Scientist: The binder covers a patch of Haemophilus influenzae dihydroneopterin aldolase where a tryptophan and an isoleucine lie among lysines and glutamines.

The target's sequence is: MDRVFIEELTVFAQIGVYDWEQQIKQKLVFDLEMAWDCKQAAETDDVVYCLNYAEVSQAIIDYVESKPFLLIERVAYEVADLLESRYQLQGLKIKLSKPKAVAQARNVGVLIVRGCLK

The starting design, a 70-residue helical minibinder, is: GEEILMELLNIAEIFVEYLLYEYGDELSDEEMAEKVLKFLQNNPPEEVAQYDTDELYDRFVEVAKEEKAQ

Structure prediction before any mutation:
């Protein structure tokens, strides 16, 4: 199945359960795969048939920066809901990373899988 | 102990990333270290109090240098 992907989309968000975390913005990193049949765009060479990854990226940034969050699970689920509804996606995968969440770990995060990409 | 210092340095890395995001290249390493030290003295103050402030400052200057290099 064809996919449009975005790698290492970086957002600075108000995120975390500790009071000090809510006083700053922390780096979150998104890696996305979105189910998208690329055939019509490829056959017509017409951007109207594309999933606009620049608009998707900006939508994620705008949404995540719009409000505070406690849990990265909540962020990932709300972004998944946003993208599914706005772009009529049949499936998506979102990996959301909070790289410095555990000092001893290189990375921690969640992987959310929706729809036909399950 | 060393575990507490490791956590303080990790929080310092997070805060420097935030400062780089907020201020770009406007702050010197020393200015960033000063902001980190003040932040940690207020949050969480007990853990910071057990360390020499000059030693913490020097460590935070190195954190700022390292984060800028990334």
């Amino acid at each position: 199945m064809d996919r449009v992907f975005i790698e290492e989309l970086t957002v600075f968000a108000q995120i975390g359960v500790y009071d000090w975390e809510q006083q700053i913005k922390q780096k979150l990193v998104f890696d996305l795969e979105m189910a998208w049949d690329c055939k019509q765009a490829a056959e017509t060479d017409d951007v109207v048939y594309c999933l606009n990854y620049a608009e998707v990226s900006q939508a994620i940034i705008d949404y995540v920066e719009s409000k505070p969050f406690l849990l990265i699970e909540r962020v990932a689920y709300e972004v998944a809901d946003l993208l599914e509804s706005r772009y009529q996606l049949q499936g998506l995968k979102i990996k959301l990373s909070k790289p410095k969440a555990v000092a001893q770990a290189r990375n921690v995060g969640v992987l959310i899988v929706r729809g036909c990409l399950k | 102990g060393e575990e507490i210092l490791m956590e303080l340095l990790n929080i310092a890395e997070i805060f420097v990333e935030y400062l780089l995001y907020e201020y770009g290249d406007e702050l010197s390493d020393e200015e960033m270290a000063e902001k980190v030290l003040k932040f940690l003295q207020n949050n969480p103050p007990e853990e910071v109090a057990q360390y020499d402030t000059d030693e913490l400052y020097d460590r935070f200057v190195e954190v700022a240098k390292e984060e800028k290099a990334q």

How are its variants judged?

Colleague: Each is compared with the template, meaning the best design so far. All structures and effects come from computational predictions, not measurements.

Scientist: What does aspartate in place of Glu17, in the binder's first helix, do?

Colleague: Predicted binding is about the same, so the template stays. The shorter side chain stops resting against the target's Lys100 but keeps their salt bridge, suggesting that the extra length adds little.

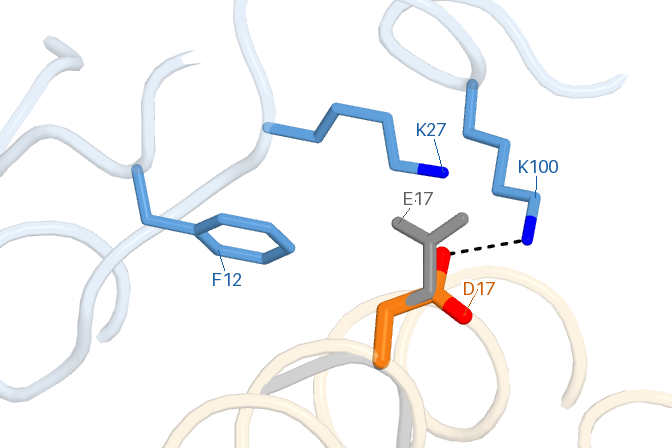
Aspartate in place of Glu17 near target Phe12, Lys27 and Lys100, with the old side chain gray, the new one orange and target residues blue. The close-ups each come from a single predicted structure, whose polar contacts are dashed; some don't hold up in repeat predictions, and the text doesn't count them.

Scientist: And histidine in place of Asn10, on the same helix?

Colleague: This variant is predicted to bind more tightly and becomes the template. Like asparagine, histidine hydrogen-bonds to the backbone of target Lys100 and touches target Ala103, but it also lies against that lysine. The added contact may outweigh two losses at the lysine: packing by binder Glu13 and the salt bridge from binder Glu17.

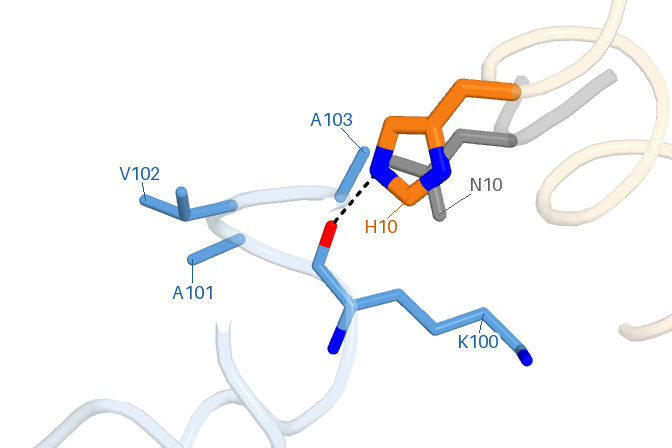
Histidine in place of Asn10, beside target Lys100 through Ala103.

Scientist: What about glutamine in place of that His10?

Colleague: Predicted binding is weaker, so histidine stays. Glutamine preserves the hydrogen bond and the contact with target Ala103, but no longer nestles against target Lys100. That supports the idea that the flat ring offers a useful surface.

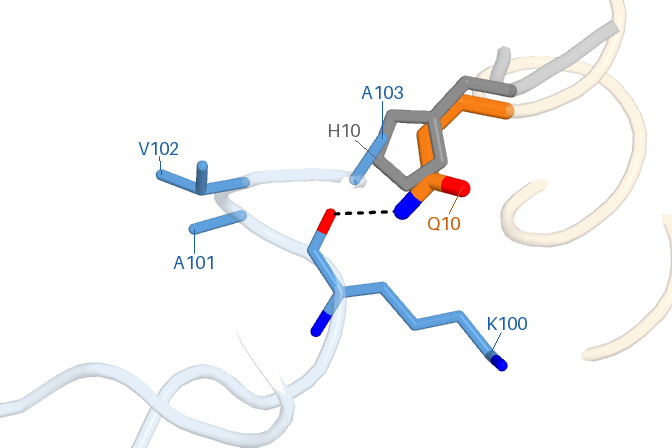
Glutamine in place of His10, beside target Lys100 through Ala103.

Scientist: How does proline in place of Glu13 fare?

Colleague: It makes little difference to predicted binding and is not adopted. This first-helix position trades its current salt bridge with target Lys100 for simple contact, while binder Glu17 regains its own bridge, perhaps compensating. Proline often strains a helix, but seems tolerated here.

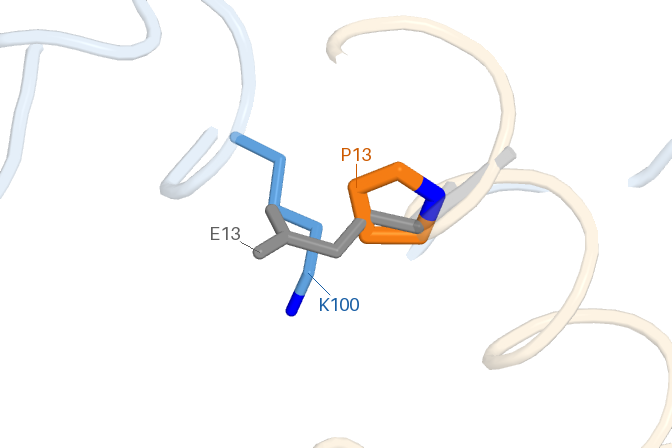
Proline in place of Glu13, with target Lys100.

Scientist: And next door, glutamate in place of Ile14?

Colleague: The variant is predicted to bind far more weakly and is dropped. Either side chain sits against target Trp20, Gln26 and Lys100, but glutamate probably pays heavily to shed the water around its charge. Binder His10 also loses its hold on target Lys100 and Ala103, hydrogen bond included.

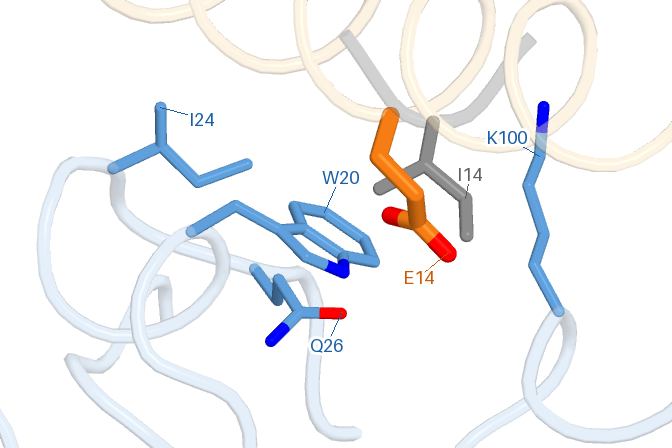
Glutamate in place of Ile14, among target Trp20, Ile24, Gln26 and Lys100.

Scientist: Farther along that helix, what comes of histidine in place of Tyr18?

Colleague: Predicted binding holds steady, and tyrosine stays. Tyrosine leans on target Ile24 and Lys25, whereas histidine keeps the isoleucine contact and hydrogen-bonds to the lysine's backbone. That bond may offset what is lost, including the hydrogen bond from binder Asn43 to target Gln23.

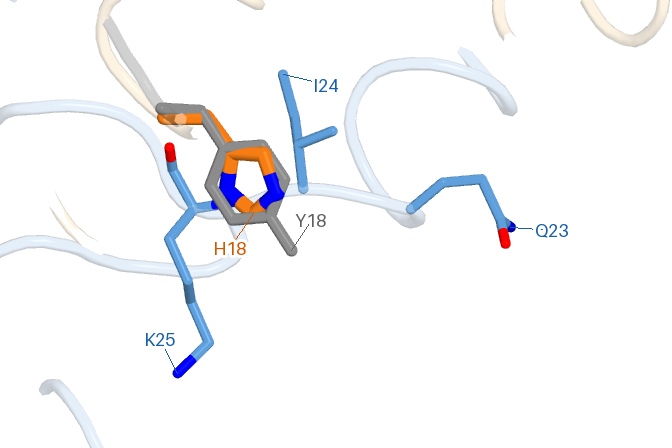
Histidine in place of Tyr18, beside target Gln23, Ile24 and Lys25.

Scientist: And glycine in place of Tyr18?

Colleague: Predicted binding is much weaker, so the template stands. Glycine only grazes target Phe12 and Lys25, and binder Ile14 loses contact with target Trp20. The likely cost is packing removed with no new bond at this position, and glycine's flexibility may also loosen the helix.

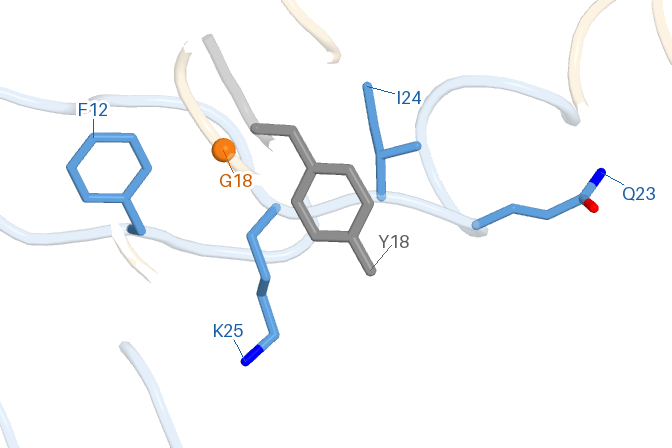
Glycine in place of Tyr18, with target Phe12, Ile24 and Lys25.

Scientist: Suppose a variant combines alanine in place of Glu3, serine in place of Tyr18, phenylalanine in place of Tyr51 and aspartate in place of Thr53?

Colleague: It is predicted to bind more weakly and is set aside. Serine hydrogen-bonds to the backbone of target Lys25 but gives up tyrosine's packing against that residue and target Ile24. The other three positions make no lasting target contact, though they could affect the fold, so no single replacement can be blamed.

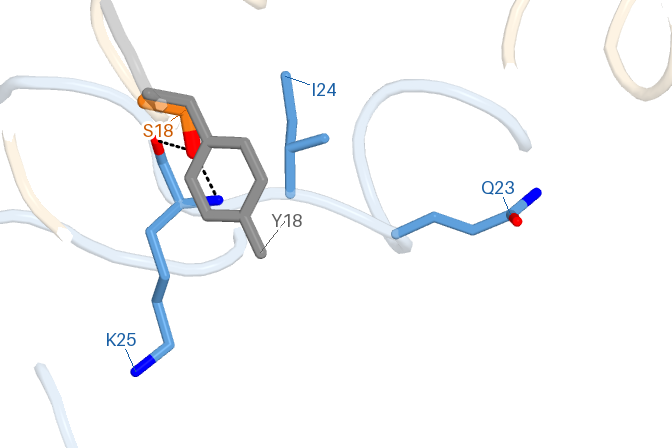
Serine in place of Tyr18, beside target Gln23, Ile24 and Lys25.

Scientist: What about proline in place of Glu13, serine in place of Tyr18, phenylalanine in place of Pro44 and alanine in place of Val48?

Colleague: Predicted binding is stronger, and all four enter the template. Binder Phe44 reaches from a loop to target Trp20, where the old proline made no stable contact. Binder Ser18 again bonds to the backbone of target Lys25, while binder Pro13 only brushes target Lys100, which regains its bridge to binder Glu17. Position 48, in the binder's third helix, stays off the interface. The aromatic pairing is a tempting explanation, but this variant does not isolate it.

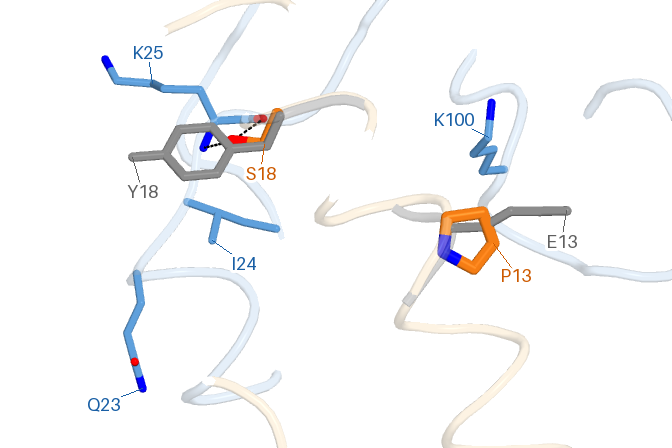
Serine in place of Tyr18 and proline in place of Glu13, with target Ile24, Lys25 and Lys100.

Scientist: Then valine in place of Ile11, aspartate in place of Pro13, phenylalanine in place of Asn43 and glycine in place of Phe44?

Colleague: Together they give weaker predicted binding, and none is kept. Binder Val11 and Phe43 still touch target Trp20, but the glycine does not, and asparagine's hydrogen bond to target Gln23 disappears. These losses may outweigh the aspartate's new salt bridge to target Lys100, though the effects cannot be separated.

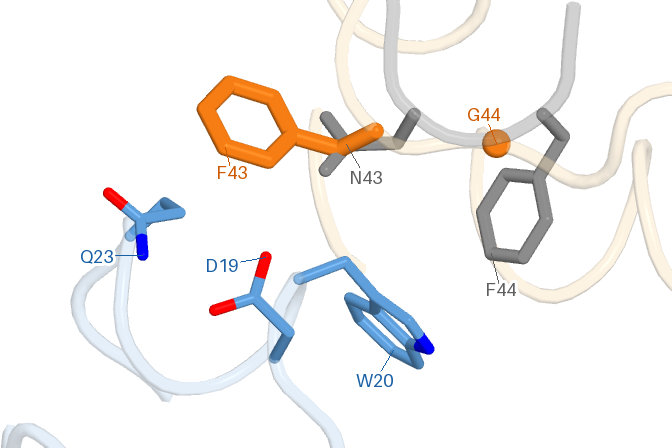
Phenylalanine in place of Asn43 and glycine in place of Phe44, near target Trp20 and Gln23.

Scientist: What does methionine in place of Phe44 do alone?

Colleague: Predicted binding is essentially unchanged, and phenylalanine stays. Methionine has no persistent contact with target Trp20, so the aromatic pairing looks dispensable and is unlikely to explain the earlier gain by itself.

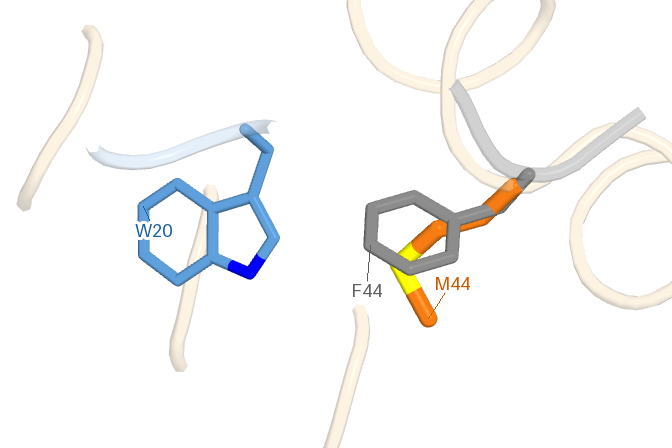
Methionine in place of Phe44, with target Trp20.

Scientist: And tyrosine in place of Asn43, in the second helix?

Colleague: That variant is predicted to bind more weakly, so asparagine remains. The ring lies against target Trp20 and Gln23 but lacks asparagine's hydrogen bond to the glutamine. As with phenylalanine here, bulk seems a poor substitute for a well-placed amide.

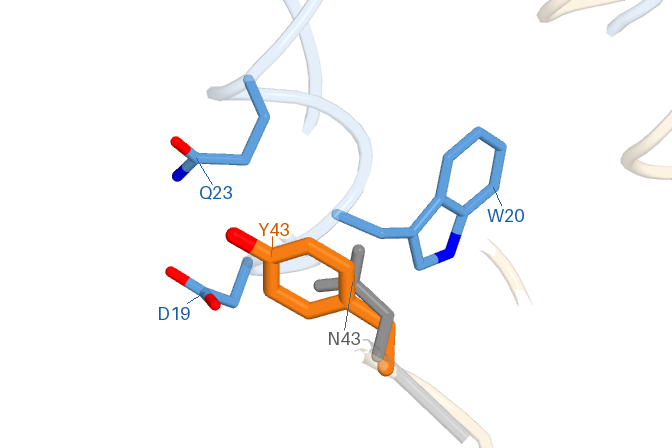
Tyrosine in place of Asn43, near target Asp19, Trp20 and Gln23.

Scientist: How about lysine in place of Pro13?

Colleague: Predicted binding is stronger, making this the template. Both side chains merely skim target Lys100, so direct contacts do not explain it. That target lysine regains packing from binder His10 and loses it from binder Glu17. Lysine suits a helix better than proline, but so does glutamate, which fared about the same as proline in an earlier template.

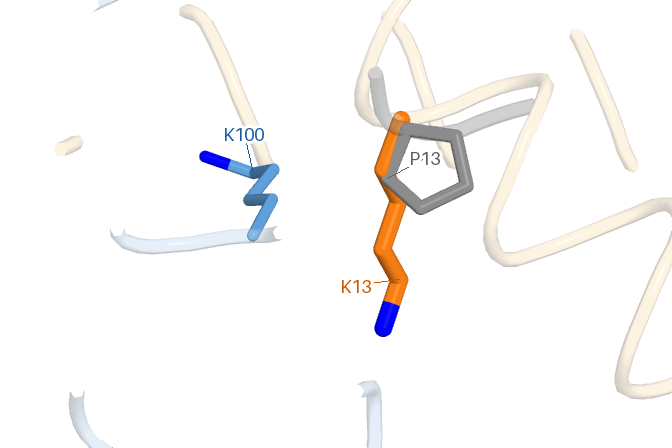
Lysine in place of Pro13, with target Lys100.

Scientist: What follows from methionine in place of Tyr21, late in the first helix?

Colleague: There is no clear change in predicted binding, so tyrosine is retained. Methionine keeps the contact with target Phe12 and exchanges a hydrogen bond to target Glu65 for contact with target Lys25, apparently an even trade.

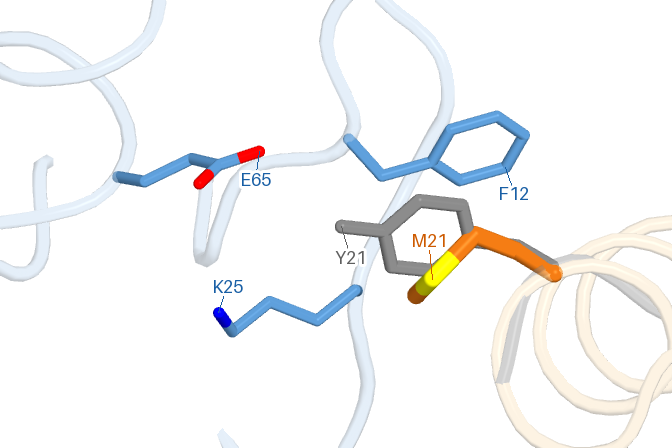
Methionine in place of Tyr21, among target Phe12, Lys25 and Glu65.

Scientist: And serine in place of Gly1, aspartate in place of Glu46, valine in place of Ala48 and arginine in place of Glu66?

Colleague: The variant is predicted to bind about as tightly as the template, which stays. These positions, at the binder's tip and in its third and fourth helices, have no sustained target contact before or after.

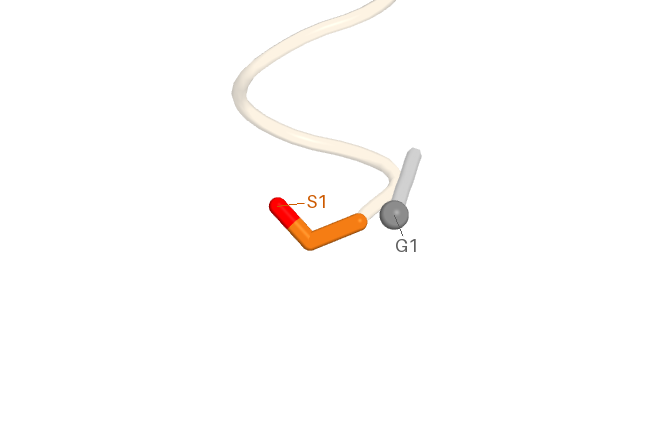
Serine in place of Gly1, with no target residue close enough to draw.

Scientist: Which design comes out best overall?

Colleague: The one carrying His10, Lys13, Ser18, Phe44 and Ala48, which is predicted to bind far more tightly than the start, with a confidently modelled interface.

Its sequence is: GEEILMELLHIAKIFVESLLYEYGDELSDEEMAEKVLKFLQNNFPEEAAQYDTDELYDRFVEVAKEEKAQ

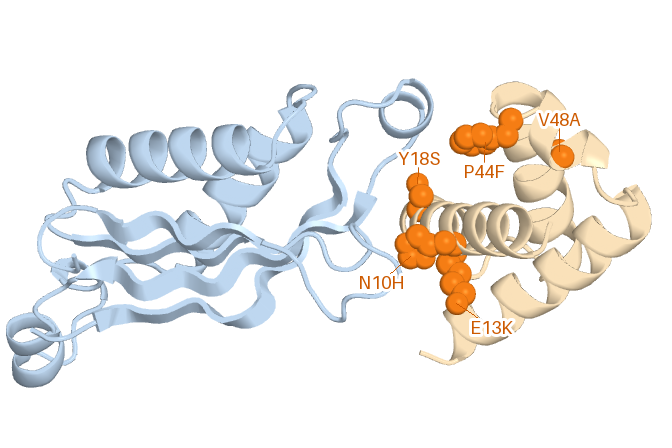
The final complex, with the target pale blue, the binder pale orange and side chains that differ from the start as orange spheres.

Scientist: So what does this target want from a binder?

Colleague: The predictions favor a nonpolar face over target Trp20 and Ile24, supplied by binder Ile14 along with Ile11, Phe15 and Phe39, though those three are never varied alone. Around it they favor precise polar contacts: histidine at binder position 10, both bonding to and lying against target Lys100, and asparagine at 43, bonding to target Gln23. Binder Glu17 and Glu67 add salt bridges to that same lysine.

Binder position 18 appears to need either a packing ring or a hydrogen bond to the target's backbone. Lysine is favored at 13 for unclear reasons, while 17 accepts aspartate and 21 and 44 accept methionine. The predictions disfavor glutamine at 10 and aromatic rings at 43 and, most strongly, a negative charge at 14 and glycine at 18.